Shaping a nanobody against a gamma-glutamylcyclotransferase family protein

The target, a gamma-glutamylcyclotransferase family protein from an Alphaproteobacteria bacterium: MHNIFVYGTLKRGYPNFDTGMGGTAFVGAYRTVELYPLVIGGPWLSPNLIDEPGVGHQVTGEIFTATDEAVEFLDHFEMTHIAIGYRRVERSFEALDGDTVTTAWVYVRDRENIDGAIEELTDTYPLDQRYIIPSKRPKT

The starting binder, a nanobody of 114 residues: DVQLQESGGGLVQAGGSLRLSCAASGSITDFEVVGWWRQAPGKEREFVARILNGELIHLADSVKGRFTISIDSAENTLALQMNRLKPEDTAVYYCFASDDDQYWGQGTQVTVSS

The site on the target includes a stretch from Pro15 to Gly23, a helical face bearing Glu69, Ala70, Phe73, His76 and Phe77, and a segment from Ile133 to Lys139. Numbering is sequential along each chain, with no antibody scheme. Every structure and binding outcome here is a computed prediction, not a measurement. Each mutant is compared with the reference, the best design so far, and all swaps are in the binder.

What do L52M and Q102L do to the starting design? Leu52 in CDR2 rests on the target's Phe73, His76 and Phe77, while Gln102 in CDR3 meets its Asp18 and hydrogen-bonds to its Pro15 backbone. The pair is expected to help and becomes the reference. Met52 keeps the same partners, Leu102 loses the hydrogen bond, and the binder's Arg45 gains a salt bridge to target Asp18. Flexible methionine may fit the aromatic rings better, though neither swap is tested alone.

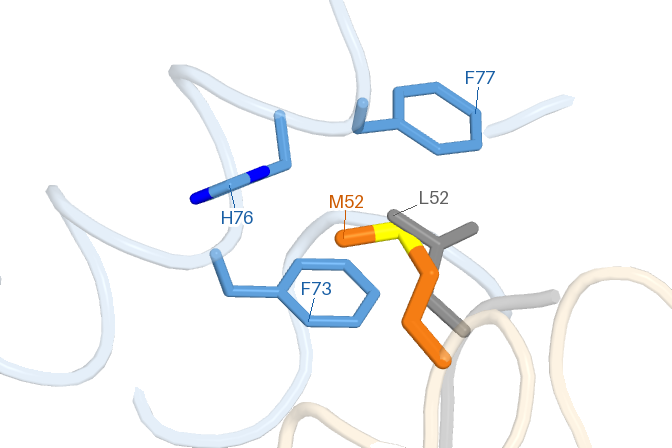
L52M beside target Phe73, His76 and Phe77, with the old side chain gray, the new one orange and target residues blue. Here and below, any dashes link polar atoms that lie close in one sampled model; the text follows the consensus of the predictions, so the two can differ.

How about M52S with H58Y? Met52 covers that aromatic patch, and His58, also in CDR2, lies against the target's Glu69 and Ala70. This mutant is expected to hurt badly, and no reliable binding arrangement emerges. Serine probably leaves the rings uncovered, and tyrosine may be too large for its place.

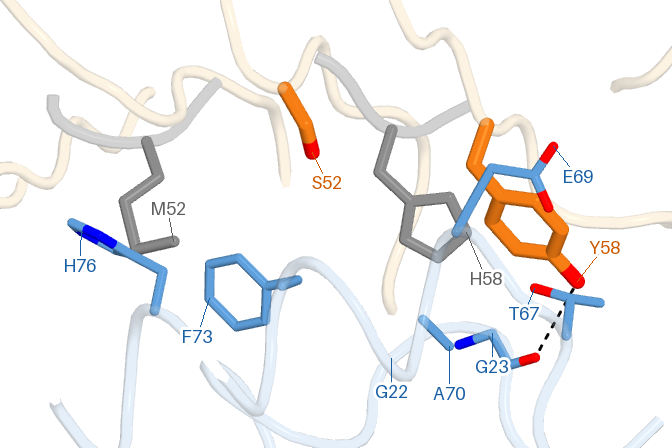
H58Y and M52S near target Glu69, Ala70, Phe73 and His76.

What follows from L56I and S98P? Leu56 in CDR2 touches the target's Glu72, Phe73 and His76, and Ser98 in CDR3 hydrogen-bonds to its Thr19. Together they are expected to help, and both are carried forward. Ile56 touches only His76. Pro98 still lies on Thr19 and makes a backbone hydrogen bond to target Ser135, which the binder's Phe31 now reaches too. Proline may hold CDR3 in a useful shape.

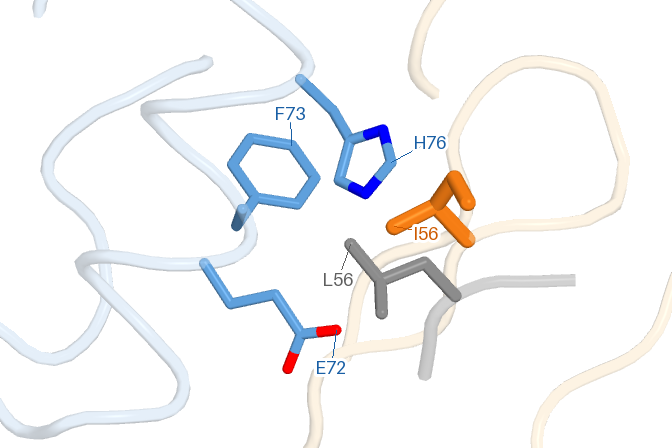
L56I beside target Glu72, Phe73 and His76.

Now take R50W and D101W: what happens? Arg50 in CDR2 hydrogen-bonds to the target backbone at Thr19, Gly20 and Gly22 and leans on Phe73, while Asp101 in CDR3 has no lasting contact. The swaps are expected to hurt severely, leaving the model unsure where the binder sits. Tryptophan cannot reproduce arginine's fan of hydrogen-bond donors, which is the likeliest cause.

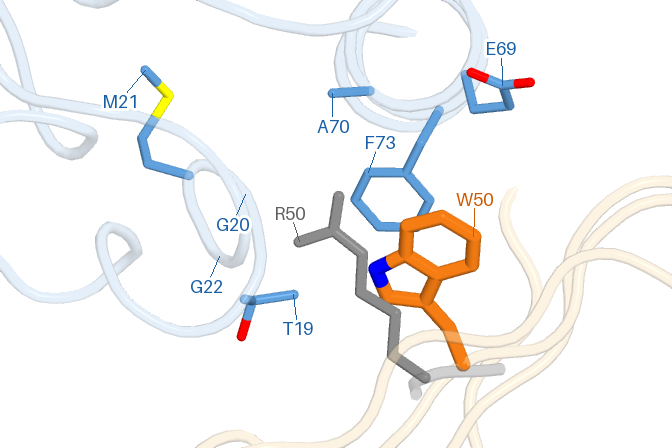
R50W near target Thr19, Gly20, Gly22 and Phe73.

Where do F31D and I56S lead? Phe31 in CDR1 rests on target Ser135, and Ile56 on target His76. We expect them to hurt greatly, and the complex has no dependable geometry. Both replace a hydrophobic side chain with a small polar one, so lost packing at either place could be responsible.

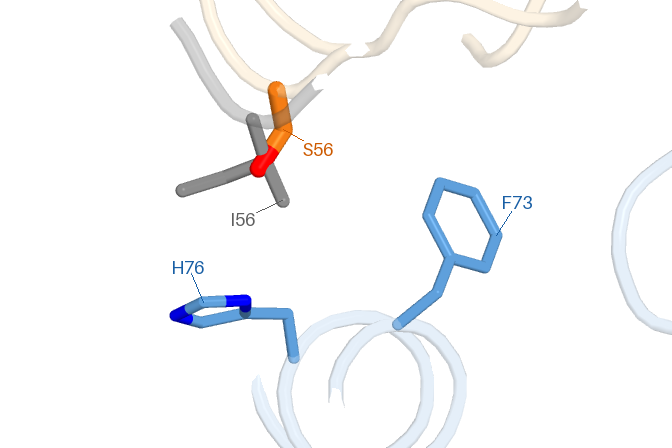
I56S beside target Phe73 and His76.

What about R50K with D99E? Arg50 holds the target backbone, while Asp99 in CDR3 touches the target's Ile133, hydrogen-bonds to Ser135 and forms a salt bridge with Lys136. Little difference is expected, and the reference stays. Lys50 keeps the same backbone hydrogen bonds, suggesting that a long, positive donor is what counts. Glu99 retains only Ser135, a loss perhaps offset by new target contacts from the binder's Ile56 and His58.

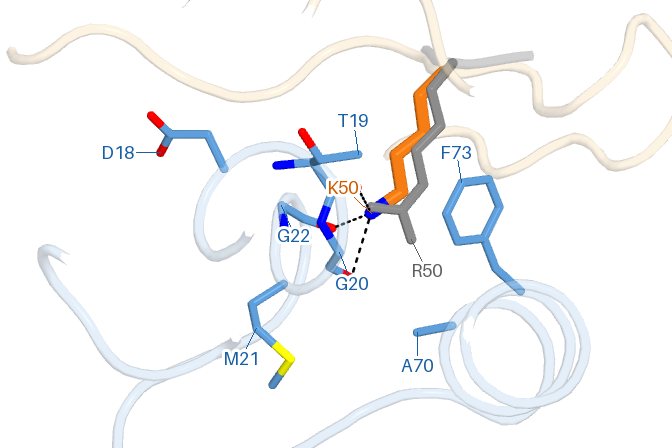
R50K near target Thr19, Gly20, Gly22 and Phe73.

And if R50K comes with I56S and D100Y? Arg50 and Ile56 have the partners just described, and Asp100 in CDR3 lies against target Lys136. This combination is expected to hurt badly, with no convincing placement of the binder. Since Lys50 is tolerated in the previous mutant, suspicion falls on the other swaps, particularly Ser56, which has already appeared in a large setback.

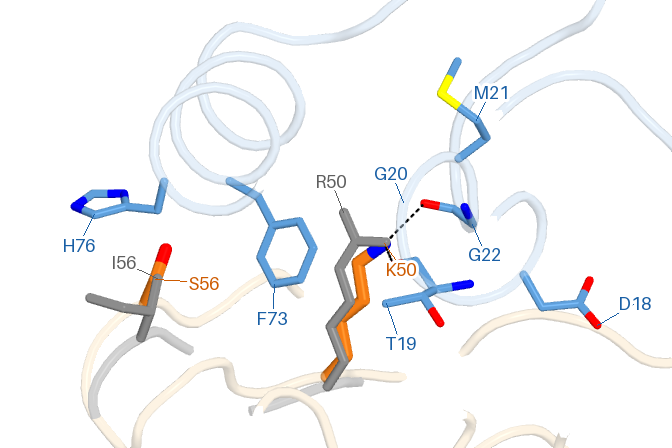
R50K and I56S near target Thr19, Gly20, Gly22, Phe73 and His76.

What comes of V33M and P98N? Val33 in CDR1 sits among the target's Thr19, Phe73 and Phe77, and Pro98 adjoins its Thr19 and Ser135. The pair is expected to hurt a great deal, and the binder finds no well-defined position. Methionine may crowd a space that fits valine, or asparagine may loosen the loop.

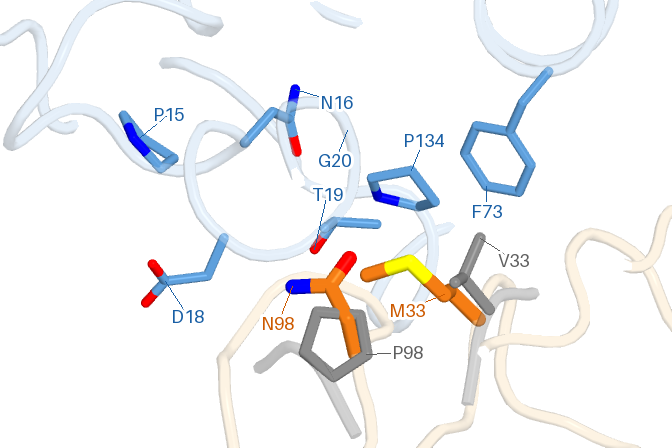
V33M and P98N, laid onto the earlier design's pose, near target Thr19, Phe73 and Pro134.

How do I56H and H58W fare? Ile56 meets target His76, and His58 now touches the target's Glu69, Ala70 and Phe73. They are expected to hurt substantially. His56 only grazes His76, Trp58 spreads along the helix from Glu69 to His76, and the binder's Arg50 loses its hydrogen bond to target Gly20. The large ring may displace its neighbors, so touching more of the target need not mean fitting it better.

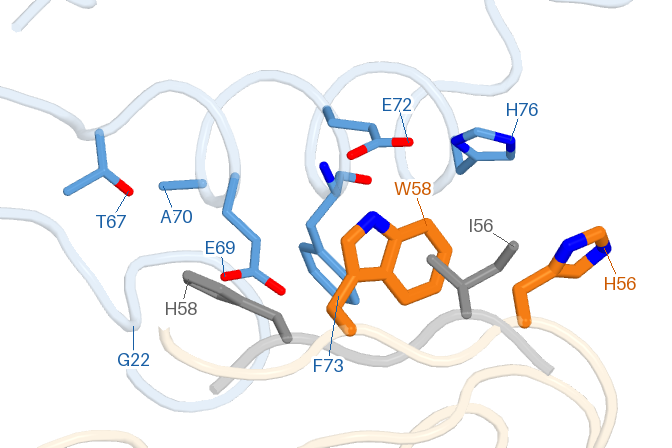
H58W and I56H along target Glu69, Glu72, Phe73 and His76.

What should we expect of F31Y, L102K and Y103R? Phe31 lies on target Ser135, while Leu102 and Tyr103 in CDR3 have no consistent partners in the reference. The three are expected to help and make the new reference. Tyr31 stays on Ser135, Lys102 makes no steady contact, and Arg103 hydrogen-bonds to the target's Pro15 backbone. That bond is a plausible contributor, as is positive charge near target Asp18, but the credit cannot be divided.

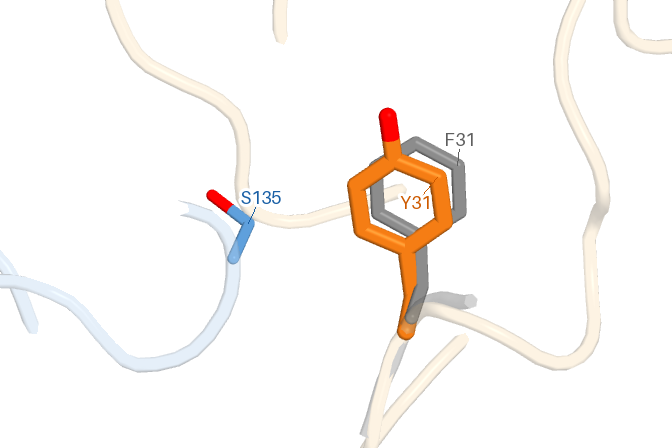
F31Y beside target Ser135.

What is the effect of Y31W, I56A and D100F? Tyr31 rests on target Ser135, Ile56 on target His76, and Asp100 just brushes the target's Ile133 and Lys136. The mutant is expected to hurt heavily. Trp31 and Ala56 both lose steady contact, while Phe100 reaches target Pro15. Alanine is probably too short and tryptophan may fit poorly, and the new contact does not appear to compensate.

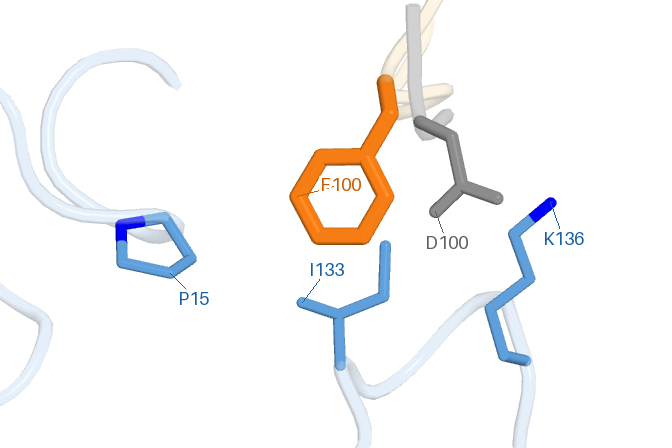
D100F near target Pro15, Ile133 and Lys136.

What if we make Y31F and I56T? Again the old residues touch the target's Ser135 and His76, respectively. This is expected to hurt, though less drastically. Phe31 keeps its contact, but Thr56 scarcely reaches His76. Threonine branches like isoleucine yet is shorter and more polar, so weaker packing is a reasonable explanation, although the lost tyrosine hydroxyl could also matter.

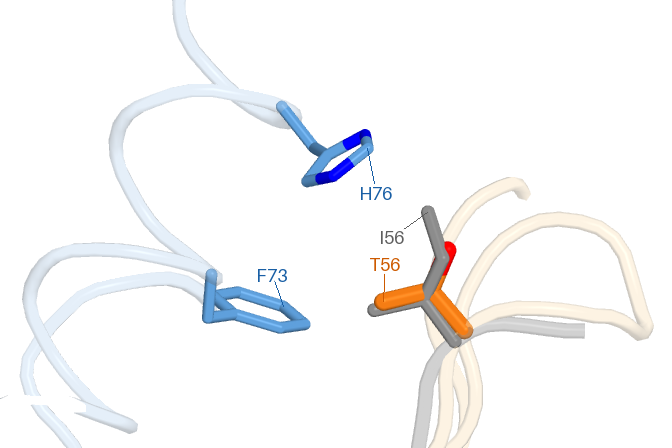
I56T beside target Phe73 and His76.

How does the interface take P98H and D100E? Pro98 lies on target Thr19 with its backbone bonded to Ser135, and Asp100 skims the target's Ile133 and Lys136. These swaps are expected to hurt considerably. His98 hydrogen-bonds to the target's Asn16 and Thr19, and Glu100 forms a salt bridge with Lys136, but both position 98 and the binder's Tyr31 let go of Ser135. Loop shape may matter more than the added polar bonds.

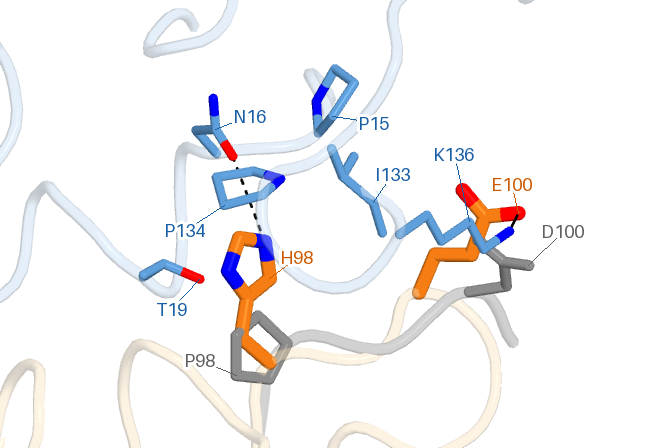
P98H and D100E near target Asn16, Thr19, Ile133 and Lys136.

What do R50W and I56Q bring? Arg50 bonds to the target backbone at Thr19, Gly20 and Gly22, and Ile56 contacts target His76. They are expected to hurt sharply, and no trustworthy complex is predicted. This echoes the earlier Trp50 mutant, though a polar residue at 56 is also suspect.

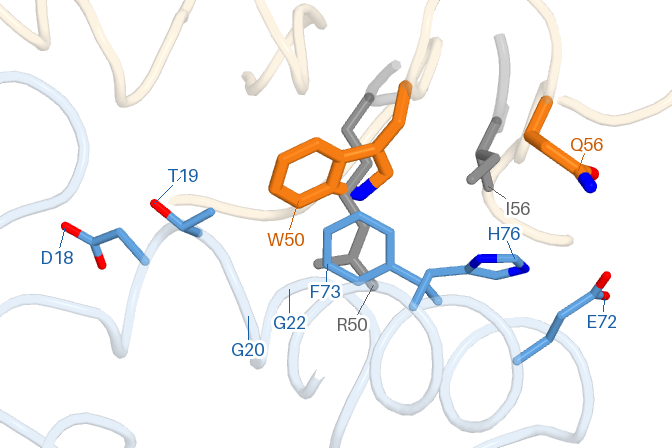
R50W and I56Q near target Thr19, Gly20, Gly22 and His76.

Consider M52L with H58N: which way does it go? Met52 covers the target's Phe73, His76 and Phe77, and His58 meets its Glu69 and Ala70. The pair is expected to hurt. Leu52 keeps the same partners, and Asn58 touches Glu69 and Phe73. The contacts do not clearly explain the decline, though it agrees with a preference for methionine at 52.

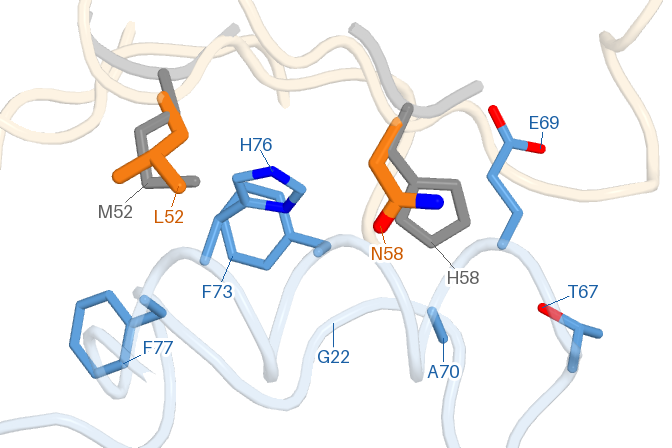
H58N and M52L near target Glu69, Phe73, His76 and Phe77.

What about E32D, F96Y and D100G? Glu32 in CDR1 lightly touches the target's Phe77 and Pro134, Phe96 in CDR3 rests on its Asp18 and Thr19, and Asp100 brushes its Ile133 and Lys136. Essentially no change is expected, so the reference stands. Asp32 settles on Pro134, Gly100 grazes Ile133, and Tyr96 adds hydrogen bonding to Thr19. However, the binder's Arg103 releases target Pro15 and its Trp37 leaves target Gly22, so gains and losses may cancel.

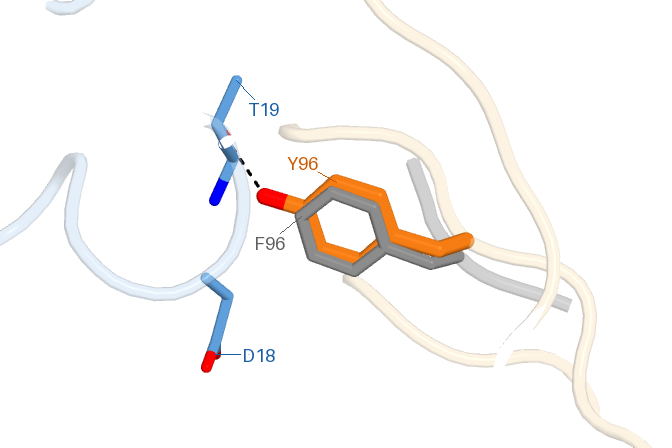
F96Y beside target Asp18 and Thr19.

And what of E32D paired with H58I? Glu32 has only that light contact with the target's Phe77 and Pro134, while His58 lies on its Glu69 and Ala70. The mutant is expected to help, and it becomes the reference. Asp32 hardly touches Pro134, whereas Ile58 packs against Glu69 and Phe73. The binder's Arg50 loses its bond to target Thr19, but its Asp61 no longer sits close to the like-charged target Glu69. Hydrophobic packing on Phe73 and reduced repulsion are plausible reasons, though neither swap is isolated.

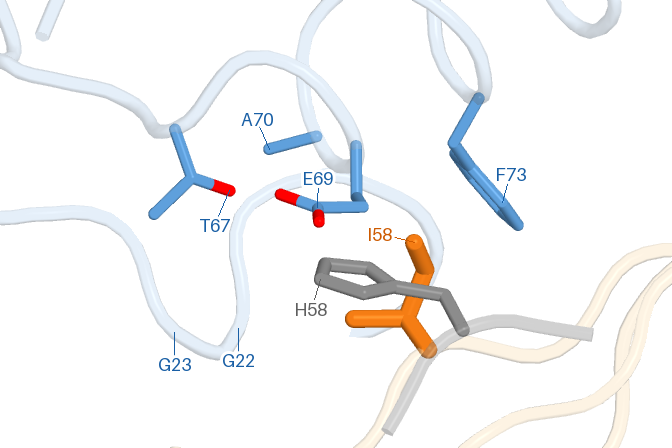
H58I near target Glu69, Ala70 and Phe73.

This mutant is the best design overall. It has a confidently modelled interface and is predicted to bind far better than the start, from which it differs by F31Y, E32D, L52M, L56I, H58I, S98P, Q102K and Y103R.

Its sequence is: DVQLQESGGGLVQAGGSLRLSCAASGSITDYDVVGWWRQAPGKEREFVARIMNGEIIILADSVKGRFTISIDSAENTLALQMNRLKPEDTAVYYCFAPDDDKRWGQGTQVTVSS

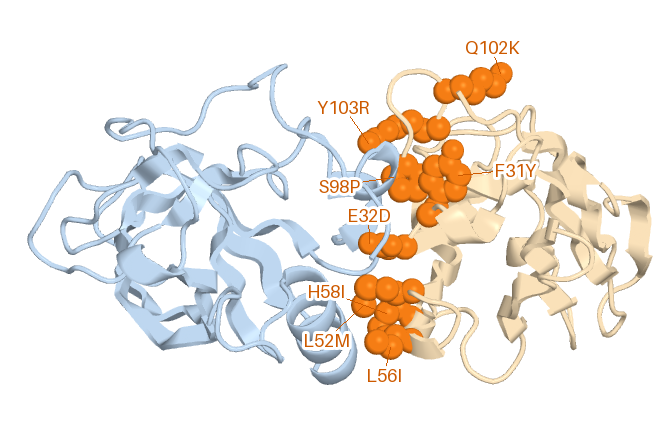
The final complex, with the target pale blue, the binder pale orange and side chains that differ from the start as orange spheres.

So what does this target want? The predictions favor medium-sized hydrophobic side chains over its helical face around Phe73, His76 and Phe77, supplied by the binder's Val33, Met52, Ile56 and Ile58. They favor arginine or lysine at binder position 50 to hydrogen-bond with the target backbone at Gly20 and Gly22, with framework Trp37 and Phe47 packing nearby. They also favor phenylalanine or tyrosine at 96 against target Asp18 and Thr19, Pro98 and Tyr31 at target Ser135, and Arg103 reaching the target's Pro15 backbone. At the edge, the binder's Asp30 and Asp99 pair with target Lys139 and Lys136, respectively.

The predictions disfavor small or polar residues at binder position 56, serine at 52, tryptophan at 50, large aromatics at 58 or 100, and asparagine or histidine in place of Pro98. Each warning comes from swaps made in combination, so the patterns that recur deserve the most weight.